# A nanobody against a DUF551 domain-containing protein

The starting design is a nanobody that sits against loops and strands of a DUF551 domain-containing protein. All structures and outcomes here come from a structural model, so they are plausible predictions that no experiment has checked.

Target: MNKLELAHSYALLHMTIPQYKDVDDLELVGWAFDYAEAMLAENEKRKDKSLPEVLEEWKLDWSQAPDGANWWAMDESGRSFWFAYEPYISSEYPDEWIFNGKNHGGIGHEYWKSPNFNYQGDWKDSLRKRP

Starting nanobody: QVQLVESGGGLVQAGGSLRLSCAASGYTSSIANMGWYRQAPGKERELVAGINIGDGSTYYADSVKGRFTISRDNAKNTVYLQMNSLKPEDTAVYYCAAKGERPSDEDYWGQGTQVTVSS

A model of the two together, with the target as the first chain:
Amino acid sequence: MNKLELAHSYALLHMTIPQYKDVDDLELVGWAFDYAEAMLAENEKRKDKSLPEVLEEWKLDWSQAPDGANWWAMDESGRSFWFAYEPYISSEYPDEWIFNGKNHGGIGHEYWKSPNFNYQGDWKDSLRKRP
Amino acid sequence: QVQLVESGGGLVQAGGSLRLSCAASGYTSSIANMGWYRQAPGKERELVAGINIGDGSTYYADSVKGRFTISRDNAKNTVYLQMNSLKPEDTAVYYCAAKGERPSDEDYWGQGTQVTVSS
């Protein structure tokens, strides 16, 4: 539903209020359009304040990821890393992502420091898989 | 914190063998993974082999598979690299490395040991 339709519907509802029944129909229609136009003008002003949370704006730049990196995550302190294998959060280290080297000796190209890409969300929701 | 001491490098003819050792000391309970890197002159350091301390799983670079074997002495916090069928291309400084489970953990490195393979 666009805001013009909402404003128009809201203005039309006010035209049915009994305390306005003595007002001429052209005046009521005029008030409804004035009201709708004020709402549209306010809505246009707010469009220039592009909402930061509009919102799929945050993006990870995988072109910066090393070969072999398949995951990205940020810890509670704001440090972020690429991972070769899916990391996890353990009860022993509840403030960060633990790399998973179970299948590959756990050394070398298992994790790398990364930019945080200005991620603003909850760090526990930061985990991303490389497309 | 953790100190790593390498030994076993030297000069060897192509086709020969060497065994590198890396002894870890200090607060070794924080180490989850150990392995070997190498760096030849004018090249970037590369991972050669790794071992996970918990489950014993291993990794080898394609260039050394079938020729090199990483192993661990469970009682001594010591990791070995058995290098067989050595080639001149294996000539490098070999570094022992130890890493924790957390990406935020400090990585530990040995001083390196030279391996030179003559043709």

Residues are numbered sequentially along each chain, without an antibody numbering scheme.

In the binder's CDR3, Pro103 rests on target Phe81, Phe83 and Tyr111, and Arg102 forms a salt bridge with target Glu96. Binder Asn33, Leu47, Tyr59 and Lys99 meet a glycine-rich target loop along His104 to Gly108. Each design mutates the incumbent, the best design so far.

## CDR3 and the neighbouring loops

Design 1 combines Lys99Arg, Glu101Asp and Pro103Arg. Binder Lys99 touches target Ile107, Glu101 shares a backbone hydrogen bond with target Phe99, and Pro103 lies on the aromatic patch. The design ranks lower. The model cannot place it reliably, so its contacts are unknown, though a long, charged arginine may be a poor substitute for a compact ring.

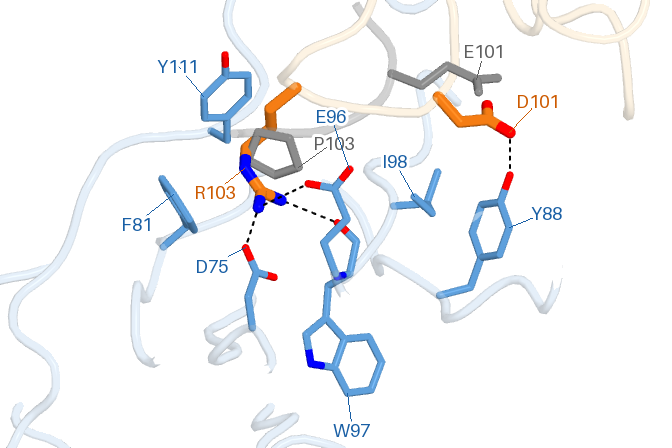
Pro103Arg and Glu101Asp near target Phe81, Glu96 and Tyr111, with old side chains gray, new ones orange and target residues blue. These views use one predicted model apiece and draw its polar contacts as dashes; the discussion ignores those that don't recur across predictions.

Design 2 carries Ile51Leu, Ser57Arg and Pro103Val. Besides the proline, these replace CDR2 residues that graze the target, Ile51 at Gly105 and Ile107, and Ser57 at Lys102, Asn103 and Gly105. It is predicted to bind worse, again without a dependable pose. Valine is nonpolar but lacks proline's backbone constraint, which may matter.

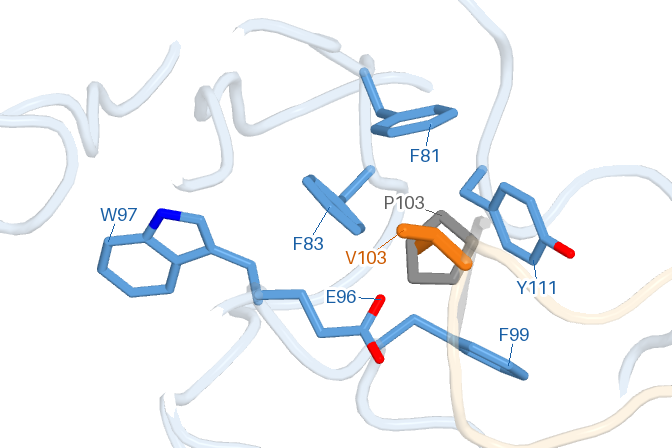
Pro103Val with target Phe81, Phe83, Trp97 and Tyr111.

Design 3 makes Gly50Leu, Ser57Thr and Arg102Lys. Binder Gly50 and Ser57 only brush the glycine-rich loop, while Arg102 lies along target Tyr93 and Ile98 and pairs with Glu96. This one also ranks lower, and its placement is uncertain. Lysine keeps the charge but gives up arginine's flat guanidinium group, one possible cost among the three changes.

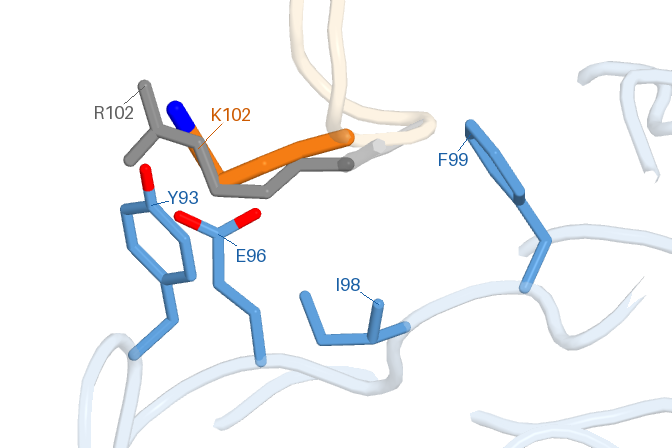
Arg102Lys with target Tyr93, Glu96 and Ile98.

Design 4 brings Thr58Pro, Pro103Arg and Ser104Arg. Binder Thr58 skims target Asn103 to Gly105, Pro103 meets the aromatics, and Ser104 hydrogen-bonds to target Glu96. Predicted binding is worse, and no reliable pose emerges. Three consecutive arginines may crowd CDR3, or the new proline may distort CDR2.

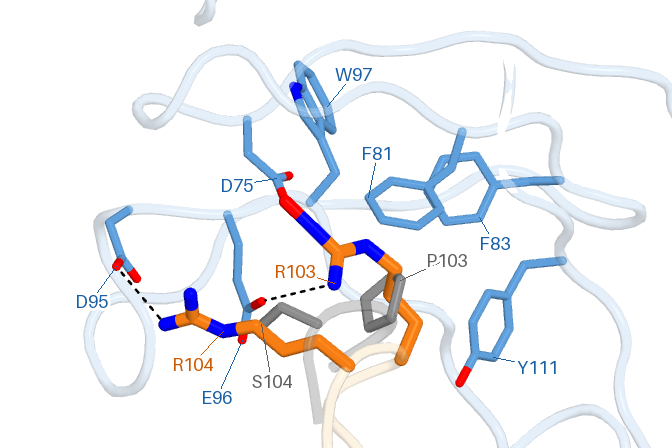
Pro103Arg and Ser104Arg near target Phe81, Asp95, Glu96 and Tyr111.

Design 5 tries Asn52Phe, Ala97Ser and Pro103Asn. Binder Asn52 lightly contacts target Gly101, Gly105 and Gly106, Ala97 just reaches target Ile107, and Pro103 covers the aromatic patch. The result ranks far lower, with no trustworthy placement. A polar amide on the aromatics and a bulky ring beside the loop are both plausible causes.

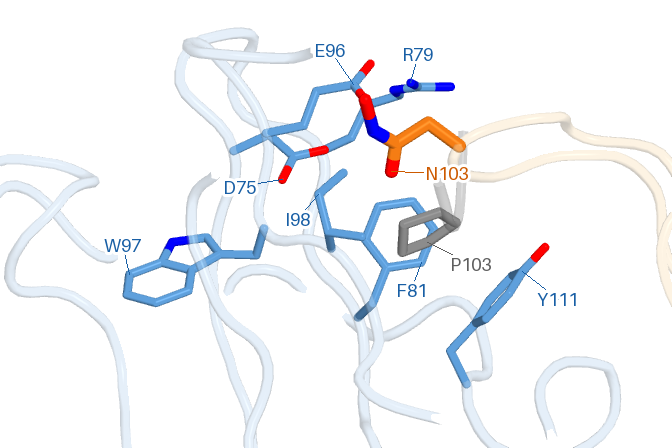
Pro103Asn with target Arg79, Phe81, Trp97 and Tyr111.

Design 6 is Glu101Ile alone. The binder's glutamate bonds through its backbone to target Phe99 and sits close to target Glu92, another negative charge. The design is predicted to bind better and becomes the incumbent. Ile101 keeps the backbone bond and settles against target Tyr93, so the gain probably comes from trading repulsion for nonpolar contact. Elsewhere, binder Tyr37 reaches target Ile107, while binder Asp55 and Ser57 engage target Asn103.

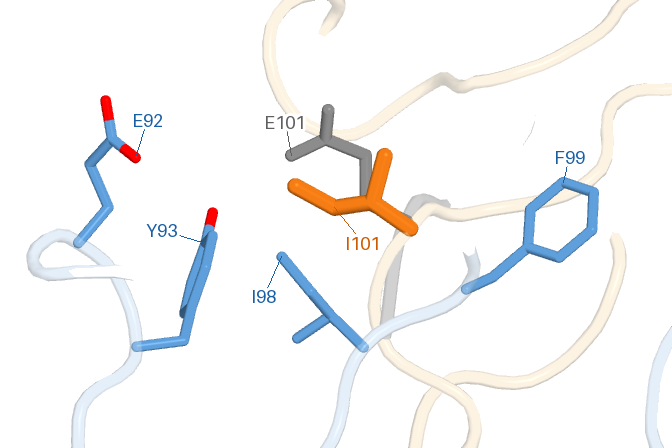
Glu101Ile with target Glu92, Tyr93, Ile98 and Phe99.

## CDR1, CDR2 and the glycine-rich loop

Design 7 adds Ser30Asp, Gly35Asp and Gly50Leu. Binder Ser30 has no persistent contact, Gly35 grazes target Ile107, and Gly50 grazes target Gly105. It ranks below the incumbent. Asp30 hydrogen-bonds to target Tyr93 and Leu50 touches target Gly108, but Asp35 finds no steady partner, and binder Tyr37 and Leu47 lose target Ile107. Filling the space above the two glycines may displace that isoleucine.

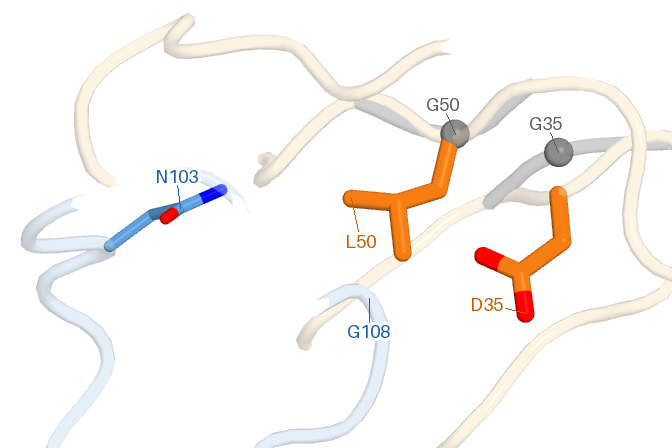
Gly50Leu and Gly35Asp near target Asn103 and Gly108, with the old binder superimposed on the new pose.

Design 8 combines Asn33Arg, Gly50Leu and Asp55Leu. Binder Asn33 hydrogen-bonds to the backbone of target His104, Gly105 and Gly106, Asp55 bonds to that of target Asn103, and Gly50 lies near target Gly105. Binding is predicted to be far worse, and the pose is unresolved. Leucine has no side-chain group for hydrogen bonding, and arginine is probably too long to reproduce asparagine's bonds.

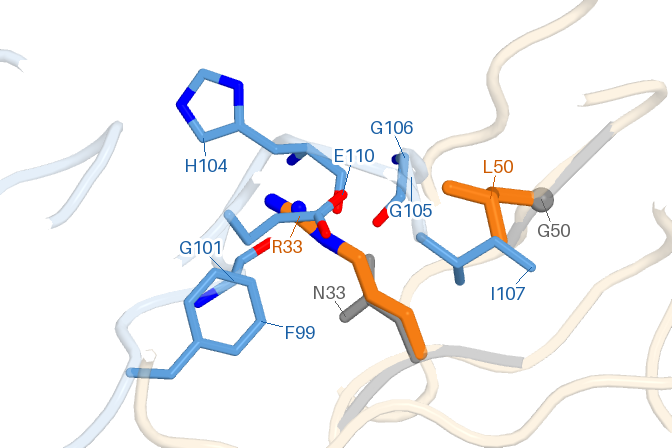
Asn33Arg and Gly50Leu near target His104 to Ile107, with the variant superimposed on the earlier design's pose.

Design 9 carries Asn52Asp, Tyr59Phe and Asp107Gln. Binder Asn52 bonds to the backbone of target Gly101, Tyr59 lies over target Gly105 and Gly106, and Asp107 brushes target Tyr111. The design ranks lower. Asp52 keeps only glancing contacts, Phe59 shifts to target His109, and Gln107 skims target Ile107. An unfavorable approach of binder Arg102 to target Arg79 disappears, but that may not offset losing a hydrogen bond with nothing to replace it.

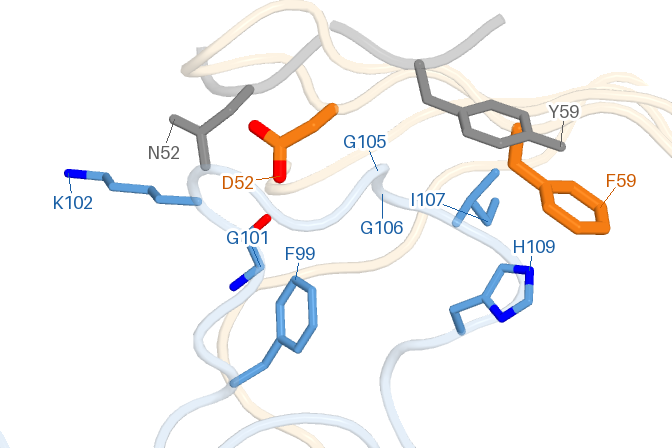
Asn52Asp and Tyr59Phe with target Gly101, Gly105, Gly106 and His109.

Design 10 makes Asn52Gly, Ile53Val and Tyr59Ser. Binder Asn52 and Tyr59 hold the contacts just described, and Ile53 has no lasting partner. It ranks higher, and all three mutations carry forward. Binder Gly52 now pairs backbone to backbone with target His104, as Val53 and Gly54 do with target Lys102, and Ser59 bonds to the backbone of target Gly105.

Binder Ser29 and Ala32 also gain contacts, while Tyr37 loses target Ile107 and Asp55 loses a hydrogen bond to target Asn103. Smaller side chains probably let the two main chains approach each other, although no single mutation can be credited.

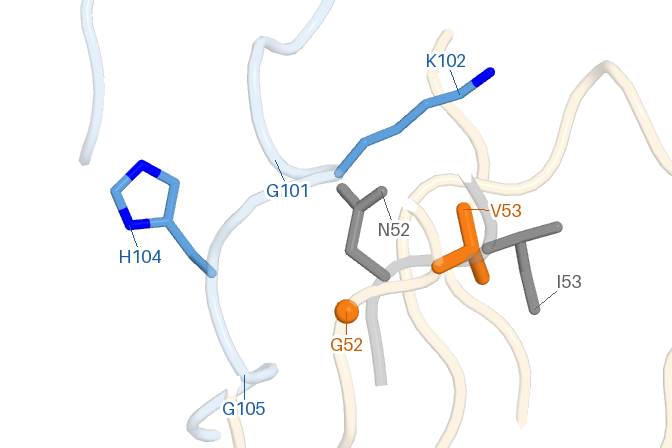
Asn52Gly and Ile53Val with target Gly101, Lys102, His104 and Gly105.

Design 11 tests Ile31Phe and Gly54Leu. Binder Ile31 just touches target Lys102, and Gly54 shares a backbone bond with it. The pair is predicted to bind worse. Phe31 makes no steady contact and Leu54 only grazes target Gly101. Binder Ser29, Val53 and residue 54 all lose their bonds to target Lys102, and Ala32 leaves target Gly101. This turn may need glycine's small size or flexibility.

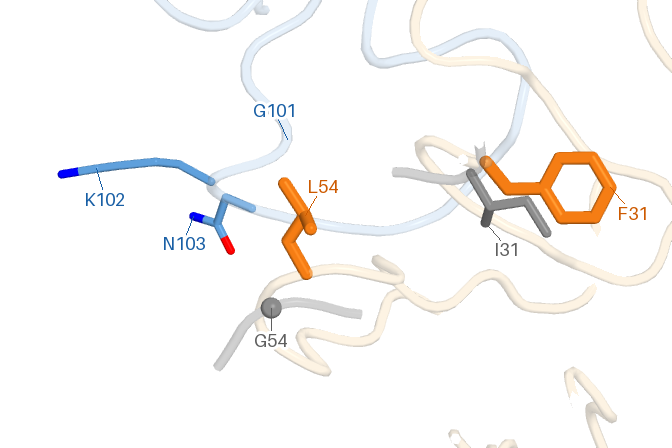
Gly54Leu and Ile31Phe with target Gly101, Lys102 and Asn103.

## Across the binding face

Design 12 introduces Gly52Ser, Lys99Glu and Pro103Gly. Binder Gly52 bonds to target His104, Lys99 lies against target Phe99 and Tyr111, and Pro103 occupies the aromatic patch. It ranks far lower and cannot be placed with confidence. Glutamate might be repelled by target Glu110, and glycine offers the aromatics no side chain, but the effects cannot be separated.

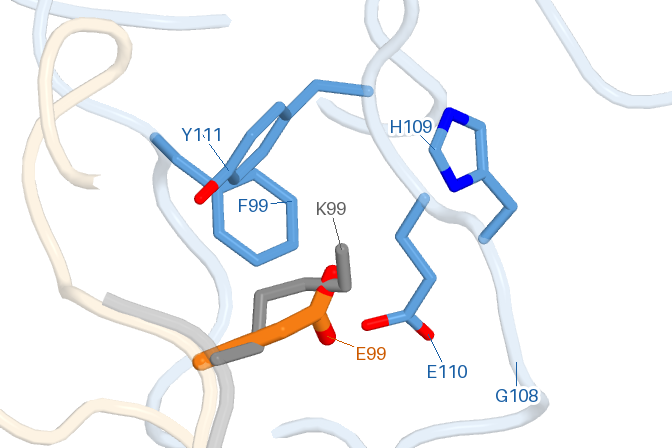
Lys99Glu near target Phe99, Glu110 and Tyr111, with the variant superimposed on the earlier design's pose.

Design 13 pairs Asp55Asn with Asp105Tyr. Binder Asp55 touches target Asn103 and bonds to it through its own backbone, while Asp105 brushes target Tyr111. Predicted binding is better, making this the incumbent. Both new residues keep the old contacts, and hydrogen bonds from binder Ser29 to target Lys102 and binder Ser57 to target Gly105 disappear. The contacts do not explain the gain, though shedding two negative charges might help against an acidic target.

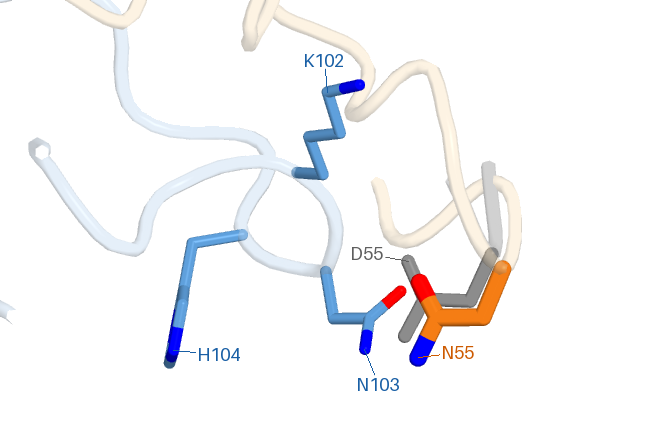
Asp55Asn with target Lys102, Asn103 and His104.

Design 14 changes one residue, Gly35Glu, where the binder's glycine grazes target Ile107. It is predicted to bind far worse. Glu35 only skims target Gly106 and Gly108, and binder Ser57 loses its bond to the backbone of target Asn103. Like the aspartate in design 7, the glutamate probably puts bulk and an unpaired charge where the target loop needs room.

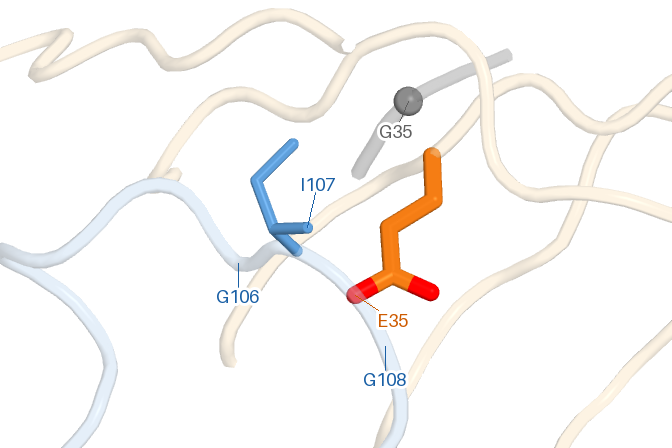
Gly35Glu with target Gly106, Ile107 and Gly108.

Design 15 is Ala32Leu, at a binder alanine that rests against target Phe99 and Gly101. It ranks far below the incumbent. Leucine keeps those contacts and adds target Glu110, but the backbone bonds from binder Ile51 to target Gly105 and binder Val53 to target Lys102 are lost. The larger side chain probably wedges the loops apart.

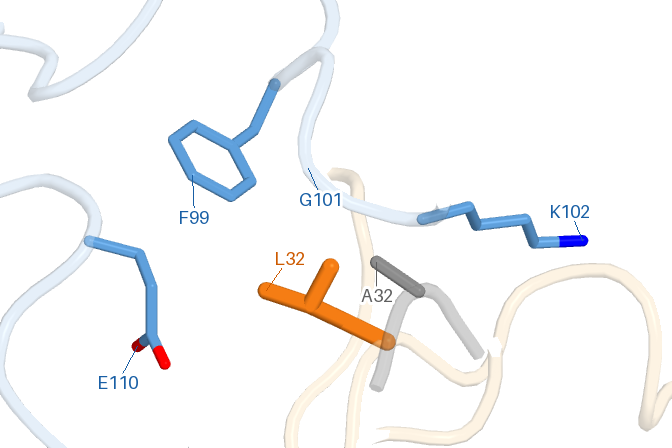
Ala32Leu with target Phe99, Gly101, Lys102 and Glu110.

## The resulting complex

Design 13 is the best overall and ranks far higher than the start, with moderate confidence in its modelled interface. It carries Asn52Gly, Ile53Val, Asp55Asn, Tyr59Ser, Glu101Ile and Asp105Tyr.

Final nanobody: QVQLVESGGGLVQAGGSLRLSCAASGYTSSIANMGWYRQAPGKERELVAGIGVGNGSTSYADSVKGRFTISRDNAKNTVYLQMNSLKPEDTAVYYCAAKGIRPSYEDYWGQGTQVTVSS

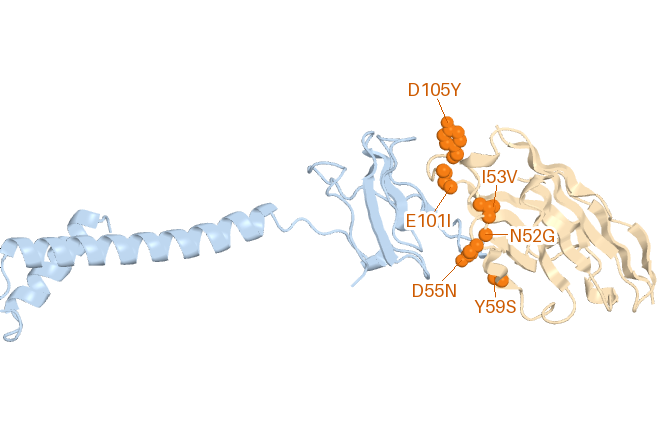
The whole final complex, with the target pale blue, the binder pale orange and the side chains that differ from the start as orange spheres.

## What this target wants

In CDR3, the predictions favor a nonpolar residue at binder position 101, against target Tyr93 and Ile98, and disfavor an acid there, near target Glu92. They also favor keeping binder Pro103 on target Phe81, Phe83 and Tyr111, Arg102 paired with target Glu96, and Lys99 beside target Phe99 and Glu110. Every design that replaces one of these three ranks lower, though always with other mutations present.

The target's glycine-rich loop appears to want close backbone pairing. The predictions favor small binder residues at 32, 35, 50, 52 and 54, with Val53 against target Lys102. Short polar side chains at binder 33, 57 and 59 bond to the loop's backbone, while binder Tyr37 and Leu47 cradle target Ile107. Avoid adding bulk or unpaired charge beneath this loop, where even a mutation that gains a contact can be predicted to bind far worse.